# Editing a minibinder against sigma-70 region 4

The target is region 4 of sigma-70 from *Hoylesella oralis*, part of a bacterial transcription initiation factor. Its site is mostly helical, with hydrophobic and aromatic side chains bordered by arginines.

Target sequence: MKKKNNERRSTSRFVEAMQSERPNMLRYARYRLGSREDAEDAVQDAFFMLCNREYGVGCDDIADLRGYLFRMLSNLCATRLRRTPYIEHLSTDVLRNLSAEQPSTFGQEYCKITLLLASIPDEQAEVIRLRIYGNKSFAEIAGILLLPLPTVKSRFRYGIDKIRKGMQPSHVEPLKAKK

Starting binder, 76 residues: DEDEEIEEAARSAAIFLAYIYKDPVEDILEDNPDDEEIRAKAERLESLMDEILDSGFDNLDLETVAELFEALRASD

The two are predicted to dock like this:
């Protein structure tokens, strides 16, 4: 085991990254997985994976520890969704319940946005989830997804355009545009 | 806590709507330079959406969120 100076500095950097990112990670995972319990489990798994890497080979080669955490979380969520298709149906039920609690404030829009986000290409949806739920800048998303910044920006724009088109009722859209 | 989750959902929805509707609102302003009622509604929306996008998730006031939802409902 390496000694005290590295351990102390590594522990502070390590704890700071996990504490600062936990709210963003939970929000991202909750909306991607559709379950608060599954989101908490996925975030905990990401933290355990980081701890195991630190204990094993160490994390000194990782310049962006927060981005690394989010990349692990994104992969964990993707794996869980492939193994548990029922989560997609439960996610819809949870969002319907939230809409029923606050239908006049934001519930209808929130439900519609969430359903549309599930209907667009996943690579576009992921950029949007990271930007909005994960509170990550496009530059941070580029690091998380290992993509060029222009690719991240174009995926975001295409995804938002598709969601916007889905938000408009087709027979009402011309009347809204002319008013 | 559950109140915090509801507030986060509201902020997320507002940020989403600001991204979705910013370009359409700018188009409405360009297309209707002489209609005072349309311009007033669109300028209010543009101002709210700019504030929302400039604030980001952590600094977004729930009062601004509520104003966006009210303004969108009134404009549609």
């Amino acid at each position: 085991m390496k000694k005290k100076n590295n351990e102390r500095r590594s522990t502070s950097r390590f704890v700071e990254a996990m504490q600062s990112e936990r709210p963003n990670m939970l929000r991202y995972a909750r909306y991607r997985l559709g379950s608060r319990e599954d989101a908490e489990d996925a975030v905990q798994d990401a933290f355990f994976m980081l701890c195991n890497r630190e204990y094993g080979v160490g994390c000194d080669d990782i310049a962006d520890l927060r981005g690394y955490l989010f990349r692990m979380l994104s992969n964990l969520c993707a794996t869980r969704l492939r193994r548990t298709p029922y989560i997609e149906h439960l996610s819809t039920d949870v969002l319907r319940n939230l809409s029923a609690e606050q239908p006049s404030t934001f519930g209808q829009e929130y439900c519609k946005i969430t359903l549309l986000l599930a209907s667009i290409p996943d690579e576009q949806a992921e950029v949007i989830r990271l930007r909005i739920y994960g509170n990550k800048s496009f530059a941070e998303i580029a690091g998380i997804l290992l993509l060029p910044l222009p690719t991240v920006k174009s995926r975001f724009r295409y995804g938002i355009d598709k969601i916007r088109k889905g938000m408009q009722p087709s027979h009402v859209e011309p009347l809204k545009a002319k008013k | 806590d559950e109140d915090e989750e509801i507030e986060e959902a509201a902020r997320s929805a507002a940020i989403f709507l600001a991204y979705i509707y910013k370009d359409p609102v700018e188009d409405i302003l360009e297309d209707n330079p002489d209609d005072e009622e349309i311009r007033a509604k669109a300028e209010r929306l543009e101002s709210l959406m700019d504030e929302i996008l400039d604030s980001g998730f952590d600094n977004l006031d729930l009062e601004t969120v509520a104003e966006l939802f009210e303004a969108l409902r009134a404009s549609d």

All structures and outcomes here are model predictions, untested by experiment. Each variant is compared with the baseline, the best design so far, and its edits are kept only if it improves on it. Edited residues are always the binder's, and their contact partners the target's.

## The first helix and the loop

A9→E/I15→V/F16→M/P24→I on the target: probable impairment. In the first helix, M16 keeps much of phenylalanine's hydrophobic setting, trading target I163 for Y133, while the shorter V15 only grazes I132. E9 gains salt bridges to R30 and R96 but loses F106 and sits near the like-charged D93. I24 still meets R164. Thinner packing may outweigh the new charge pairs.

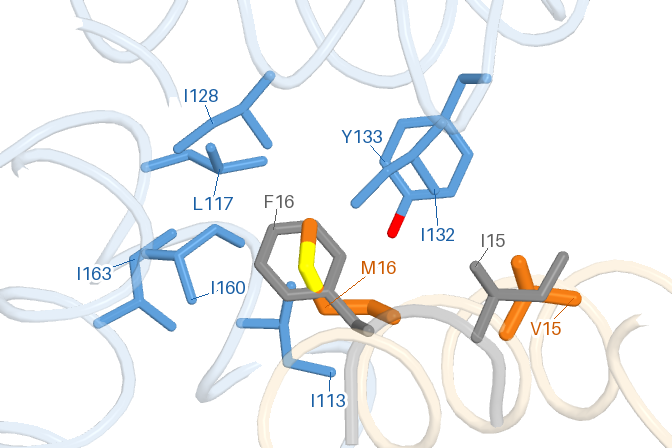
F16→M and I15→V near target I113, I128 and I132, with old side chains gray, new ones orange and target residues blue. Here and below, any dashes link polar atoms that lie close in one sampled model; only those that persist from model to model count as bonds in the text.

For F57→W/D58→S, predicted binding is much lower. In the binder's loop, F57 rests against target R27, while D58 has no steady partner. The variant cannot be placed reliably, so crowding by the larger tryptophan is only a conjecture.

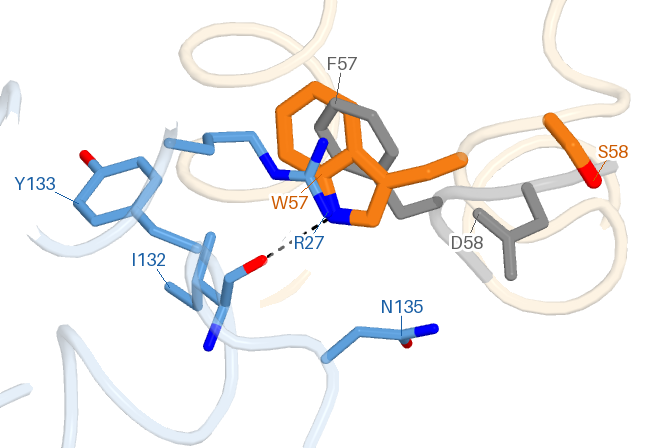
F57→W and D58→S near target R27 and N135.

Next comes E8→L/A13→F/F16→L/Y19→E. Predicted outcome: a large loss of affinity, with no dependable pose. The edits remove E8's salt bridges to target R27 and R30, enlarge the alanine facing Y110, and shrink F16. They also replace Y19, which hydrogen-bonds to R131 and covers I132 and F156, with a charge. Any of these could contribute.

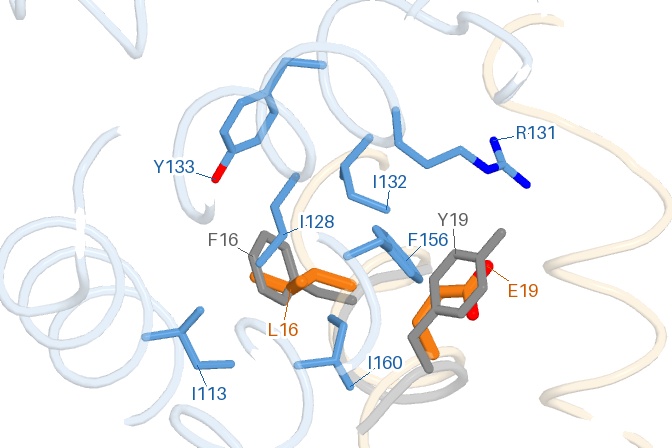
F16→L and Y19→E near target I113, R131, I132 and F156.

A9→L/F16→Y/I20→L/P24→E on the target: probable severe impairment. The binder shifts. Y16 loses target L117 and I163, perhaps because its hydroxyl suits that hydrophobic surface poorly. L9 loses F106 and E24 scarcely reaches R164, although L20 adds I113 and a backbone hydrogen bond to R164.

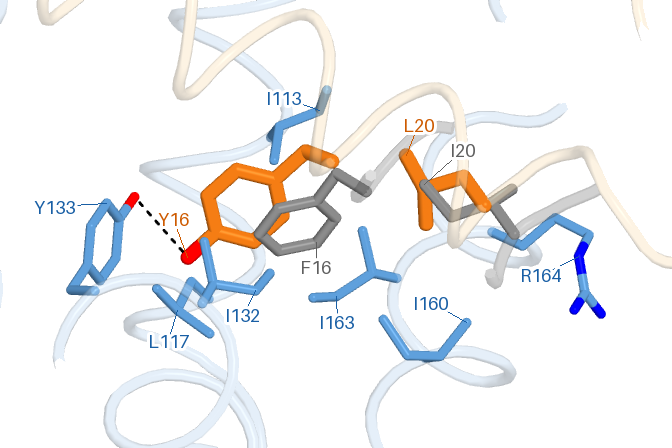
F16→Y and I20→L near target I113, I132 and I163.

## The edges of the interface

For E5→L/I6→Y/E8→R/F69→M, predicted binding is lower. The glutamates' salt bridges to target R27, R30 and R36 disappear. In a shifted pose, R8 pairs with D93 but lies near the positive R30, and L5 meets D93. Y6 and the third helix's M69 both retain F106. The arginine-rich edge appears to prefer acidic partners.

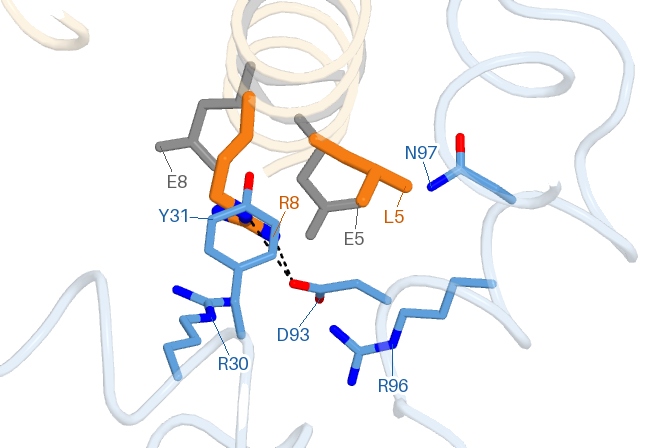
E8→R and E5→L near target R30, Y31 and D93, with the old binder laid onto the new pose.

The next variant is P24→M/D58→T. Predicted outcome: a large loss of affinity. P24 lies against target R164, and D58 has no regular contact. No reliable complex emerges, and these modest contacts do not explain why.

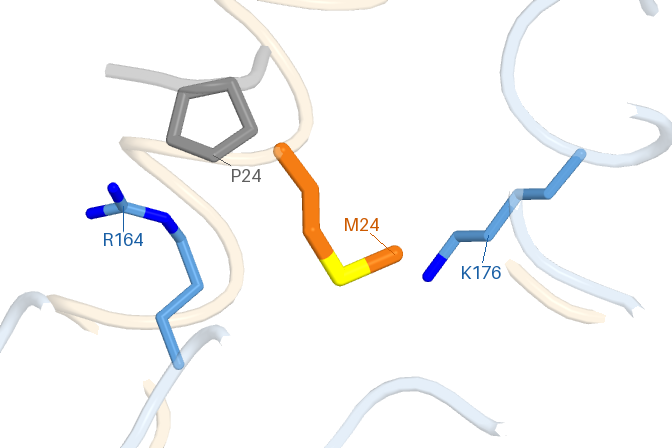
P24→M near target R164 and K176, with the variant laid onto the baseline pose.

E5→Y/I20→N/Y21→E/F69→A on the target: probable severe impairment, with the pose left uncertain. The salt bridge to target R36 is forfeited, a polar amide replaces the isoleucine against I163 and R164, and the ring against F106 is removed. Y21 only brushes M167, so the other edits are likelier causes.

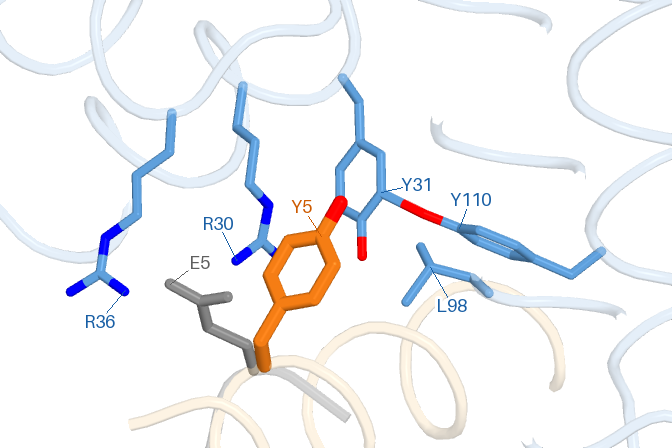
E5→Y near target R30 and R36, with the variant laid onto the baseline pose.

For A13→K/Y19→K/F57→Y/F69→T, predicted binding is much lower, and no trustworthy pose results. The baseline residues meet target Y110, R131, R27 and F106, respectively. Lysine at 19 may be particularly awkward, bringing positive charge toward R131 while removing the ring that covers F156.

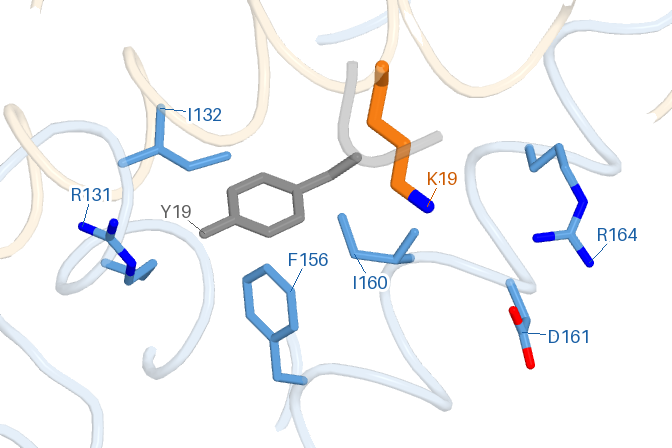
Y19→K near target R131, I132 and F156, with the variant laid onto the baseline pose.

Now take A9→F/I15→A/S55→L/N59→D. Predicted outcome: a large loss of affinity, without a settled placement. A ring replaces the methyl beside target F106 and Y110, while alanine offers I132 less surface than isoleucine does. Positions 55 and 59 lack steady contacts, and the cause remains unresolved.

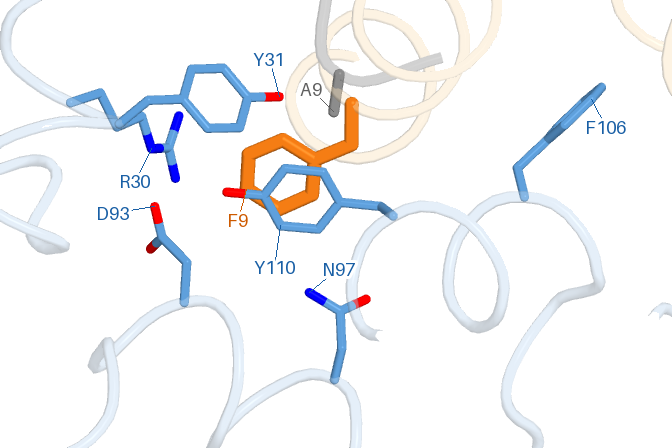
A9→F near target Y31, F106 and Y110.

Y21→T/R73→K on the target: probable severe impairment, leaving no credible pose. Y21's contact with target M167 is marginal, but R73, in the third helix, hydrogen-bonds to the backbone of S104 and T105. Lysine keeps the charge but may lack the reach and geometry for those bonds.

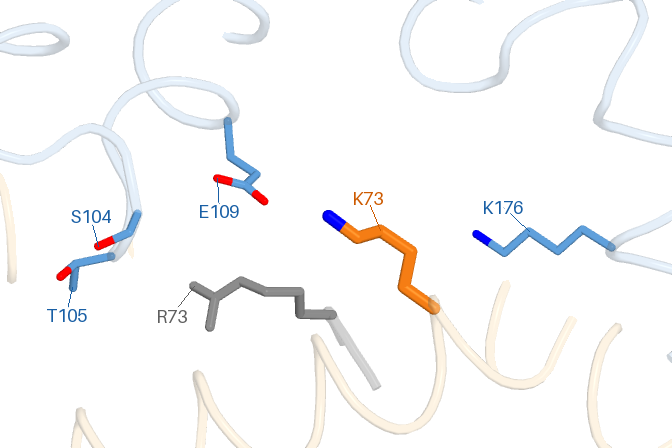
R73→K near target S104 and T105, with the variant laid onto the baseline pose.

## The central face of the first helix

For E8→S/Y19→N, predicted binding is much lower, and the placement is unreliable. Serine cannot reproduce the salt bridges to target R27 and R30. Asparagine can hydrogen-bond, but is probably too short and polar to replace a ring spanning R131, I132 and F156.

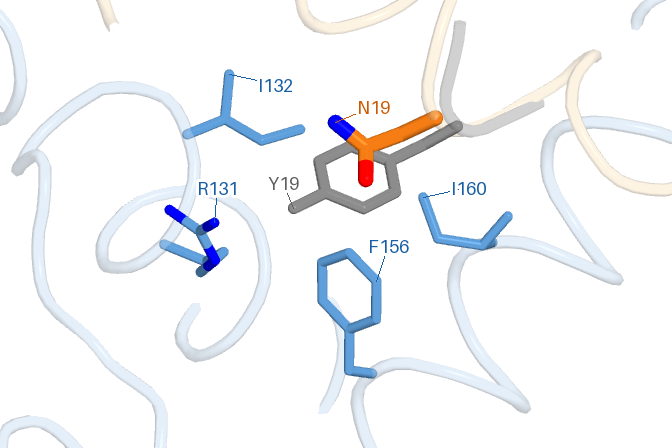
Y19→N near target R131, I132 and F156.

Consider S12→I/D58→N. Predicted outcome: a gain of affinity. S12 touches only target Y133, whereas I12 also reaches Y110 and I132, plausibly filling a hydrophobic gap. N58 makes glancing contact with N24 and N135. The gain comes despite binder A9 losing F106 and F16 losing L117 and I163. Both edits enter the baseline.

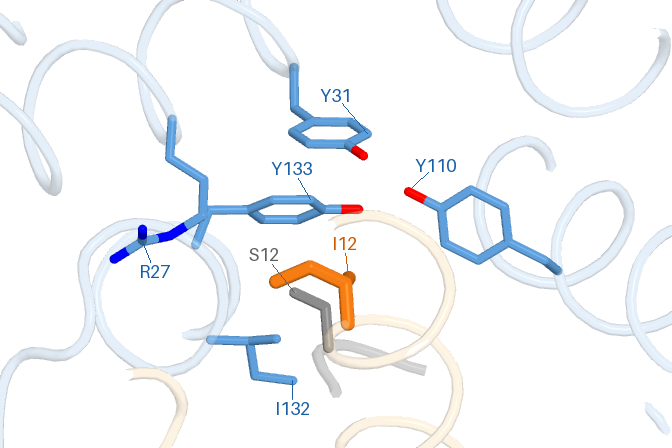
S12→I near target Y110, I132 and Y133.

E5→A/A10→N/L17→H/Y21→V on the target: probable severe impairment, with no convincing pose. Alanine gives up the salt bridge to target R36, and polar groups replace nonpolar contacts with F106 and I113. Position 21 again has little contact to lose. The effects cannot be separated.

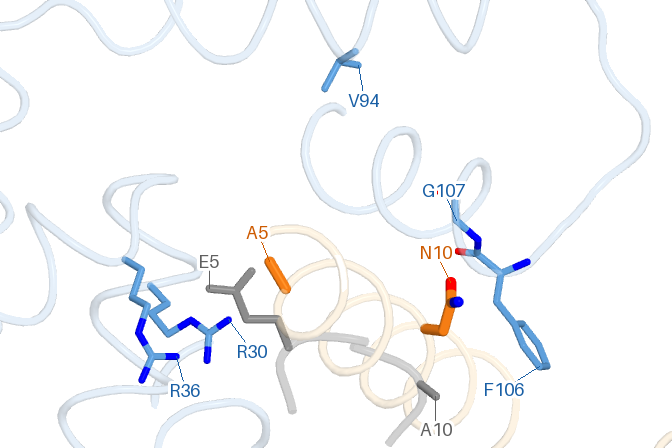
E5→A and A10→N near target R36 and F106.

For A13→H/L45→I/E46→L/F57→V, predicted binding is higher. H13 keeps alanine's contacts with target F106 and Y110 and adds a hydrogen bond to E109, a pairing suited to its polar ring. V57 retains R27 and N135, while binder N58 now hydrogen-bonds to N24 and R27, perhaps given room by its smaller neighbor. I12 gains Y31, though A10 and L17 lose contacts. Positions 45 and 46, in the second helix, have no steady target partners. All four edits carry forward, with the credit undivided.

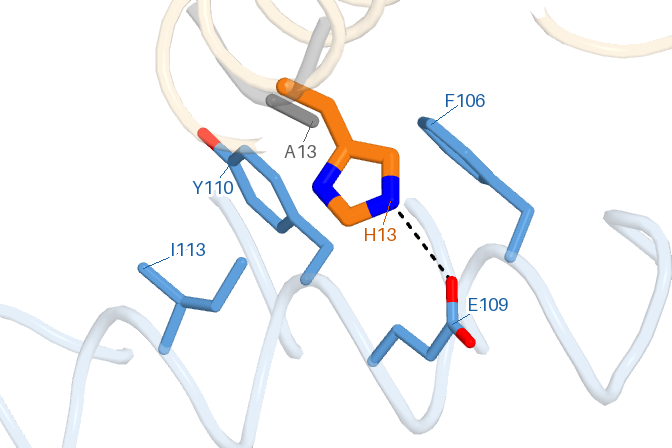
A13→H near target F106, E109 and Y110.

## The flanks of the first helix

The next variant is Y19→P/Y21→F. Predicted outcome: a large loss of affinity. P19 still touches target F156 and I160 but loses I132 and the hydrogen bond to R131, and proline may also distort the helix. F21 meets V172. The binder moves, and its H13 loses F106.

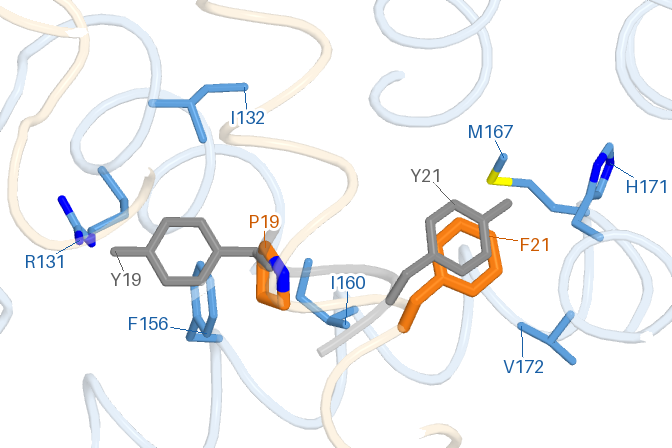
Y19→P and Y21→F near target R131, F156 and V172.

Y19→M/I20→L/V57→A/F69→L on the target: probable impairment. M19 preserves packing against target R131, I132 and F156, but without the hydrogen bond. L20 trades I113 for L98 and I160, and A57 keeps R27 and forms a backbone hydrogen bond to N135. As the pose shifts, L69 leaves F106 and binder H13 leaves both F106 and Y110. The lost aromatic contacts may matter alongside the missing hydroxyl.

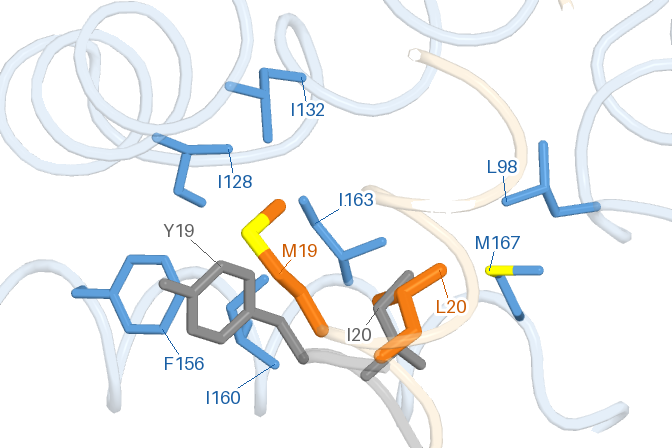
I20→L and Y19→M near target I132, F156 and I163.

For A9→K/E63→S, predicted binding is about steady. K9 touches target Y110 just as alanine does, and position 63 stays without a regular partner. Binder H13 loses some packing with E109, while E8 gains a hydrogen bond to Y31. Position 9 seems able to hold a long, flexible side chain, but the baseline stands.

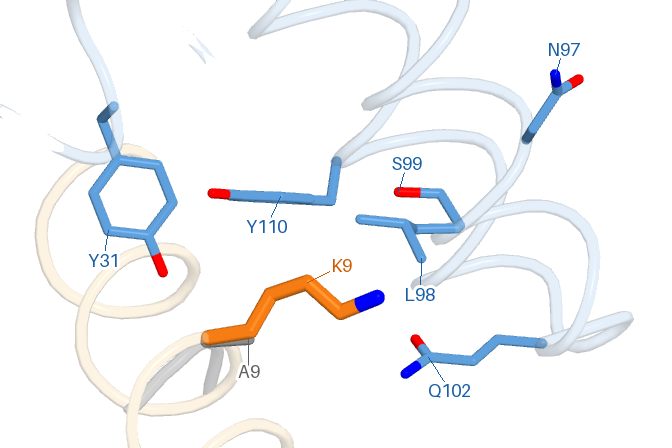
A9→K near target Y31 and Y110.

## What the target favors

The best design carries S12→I/A13→H/L45→I/E46→L/F57→V/D58→N. It has a confidently modelled interface and is predicted to bind far better than the starting design.

Final sequence: DEDEEIEEAARIHAIFLAYIYKDPVEDILEDNPDDEEIRAKAERILSLMDEILDSGVNNLDLETVAELFEALRASD

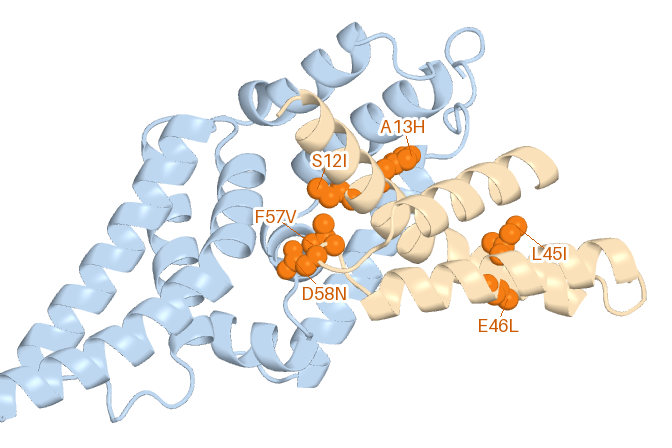
The final complex, with the target pale blue, the binder pale orange and the changed side chains as orange spheres.

Because edits always came in groups, individual preferences are inferences. The predictions favor a first helix with a hydrophobic face: binder I12 against target Y31 and Y133, I15 against I132, F16 among I113, I128, I132 and Y133, and I20 against I163 and R164. They also favor rings that combine packing with hydrogen bonding, namely H13 toward target E109 and Y19 toward R131.

At the edges, the favored binder residues are acidic: E5 for target R36, E8 for R27 and R30, and D23 for R157. The loop appears best served by a compact V57 beside a hydrogen-bonding N58, and the third helix by F69 against target F106.

The predictions argue against removing the glutamates at binder positions 5 and 8, enlarging the ring at 57, or replacing F16, Y19 or F69, since every variant containing such an edit falls below its baseline.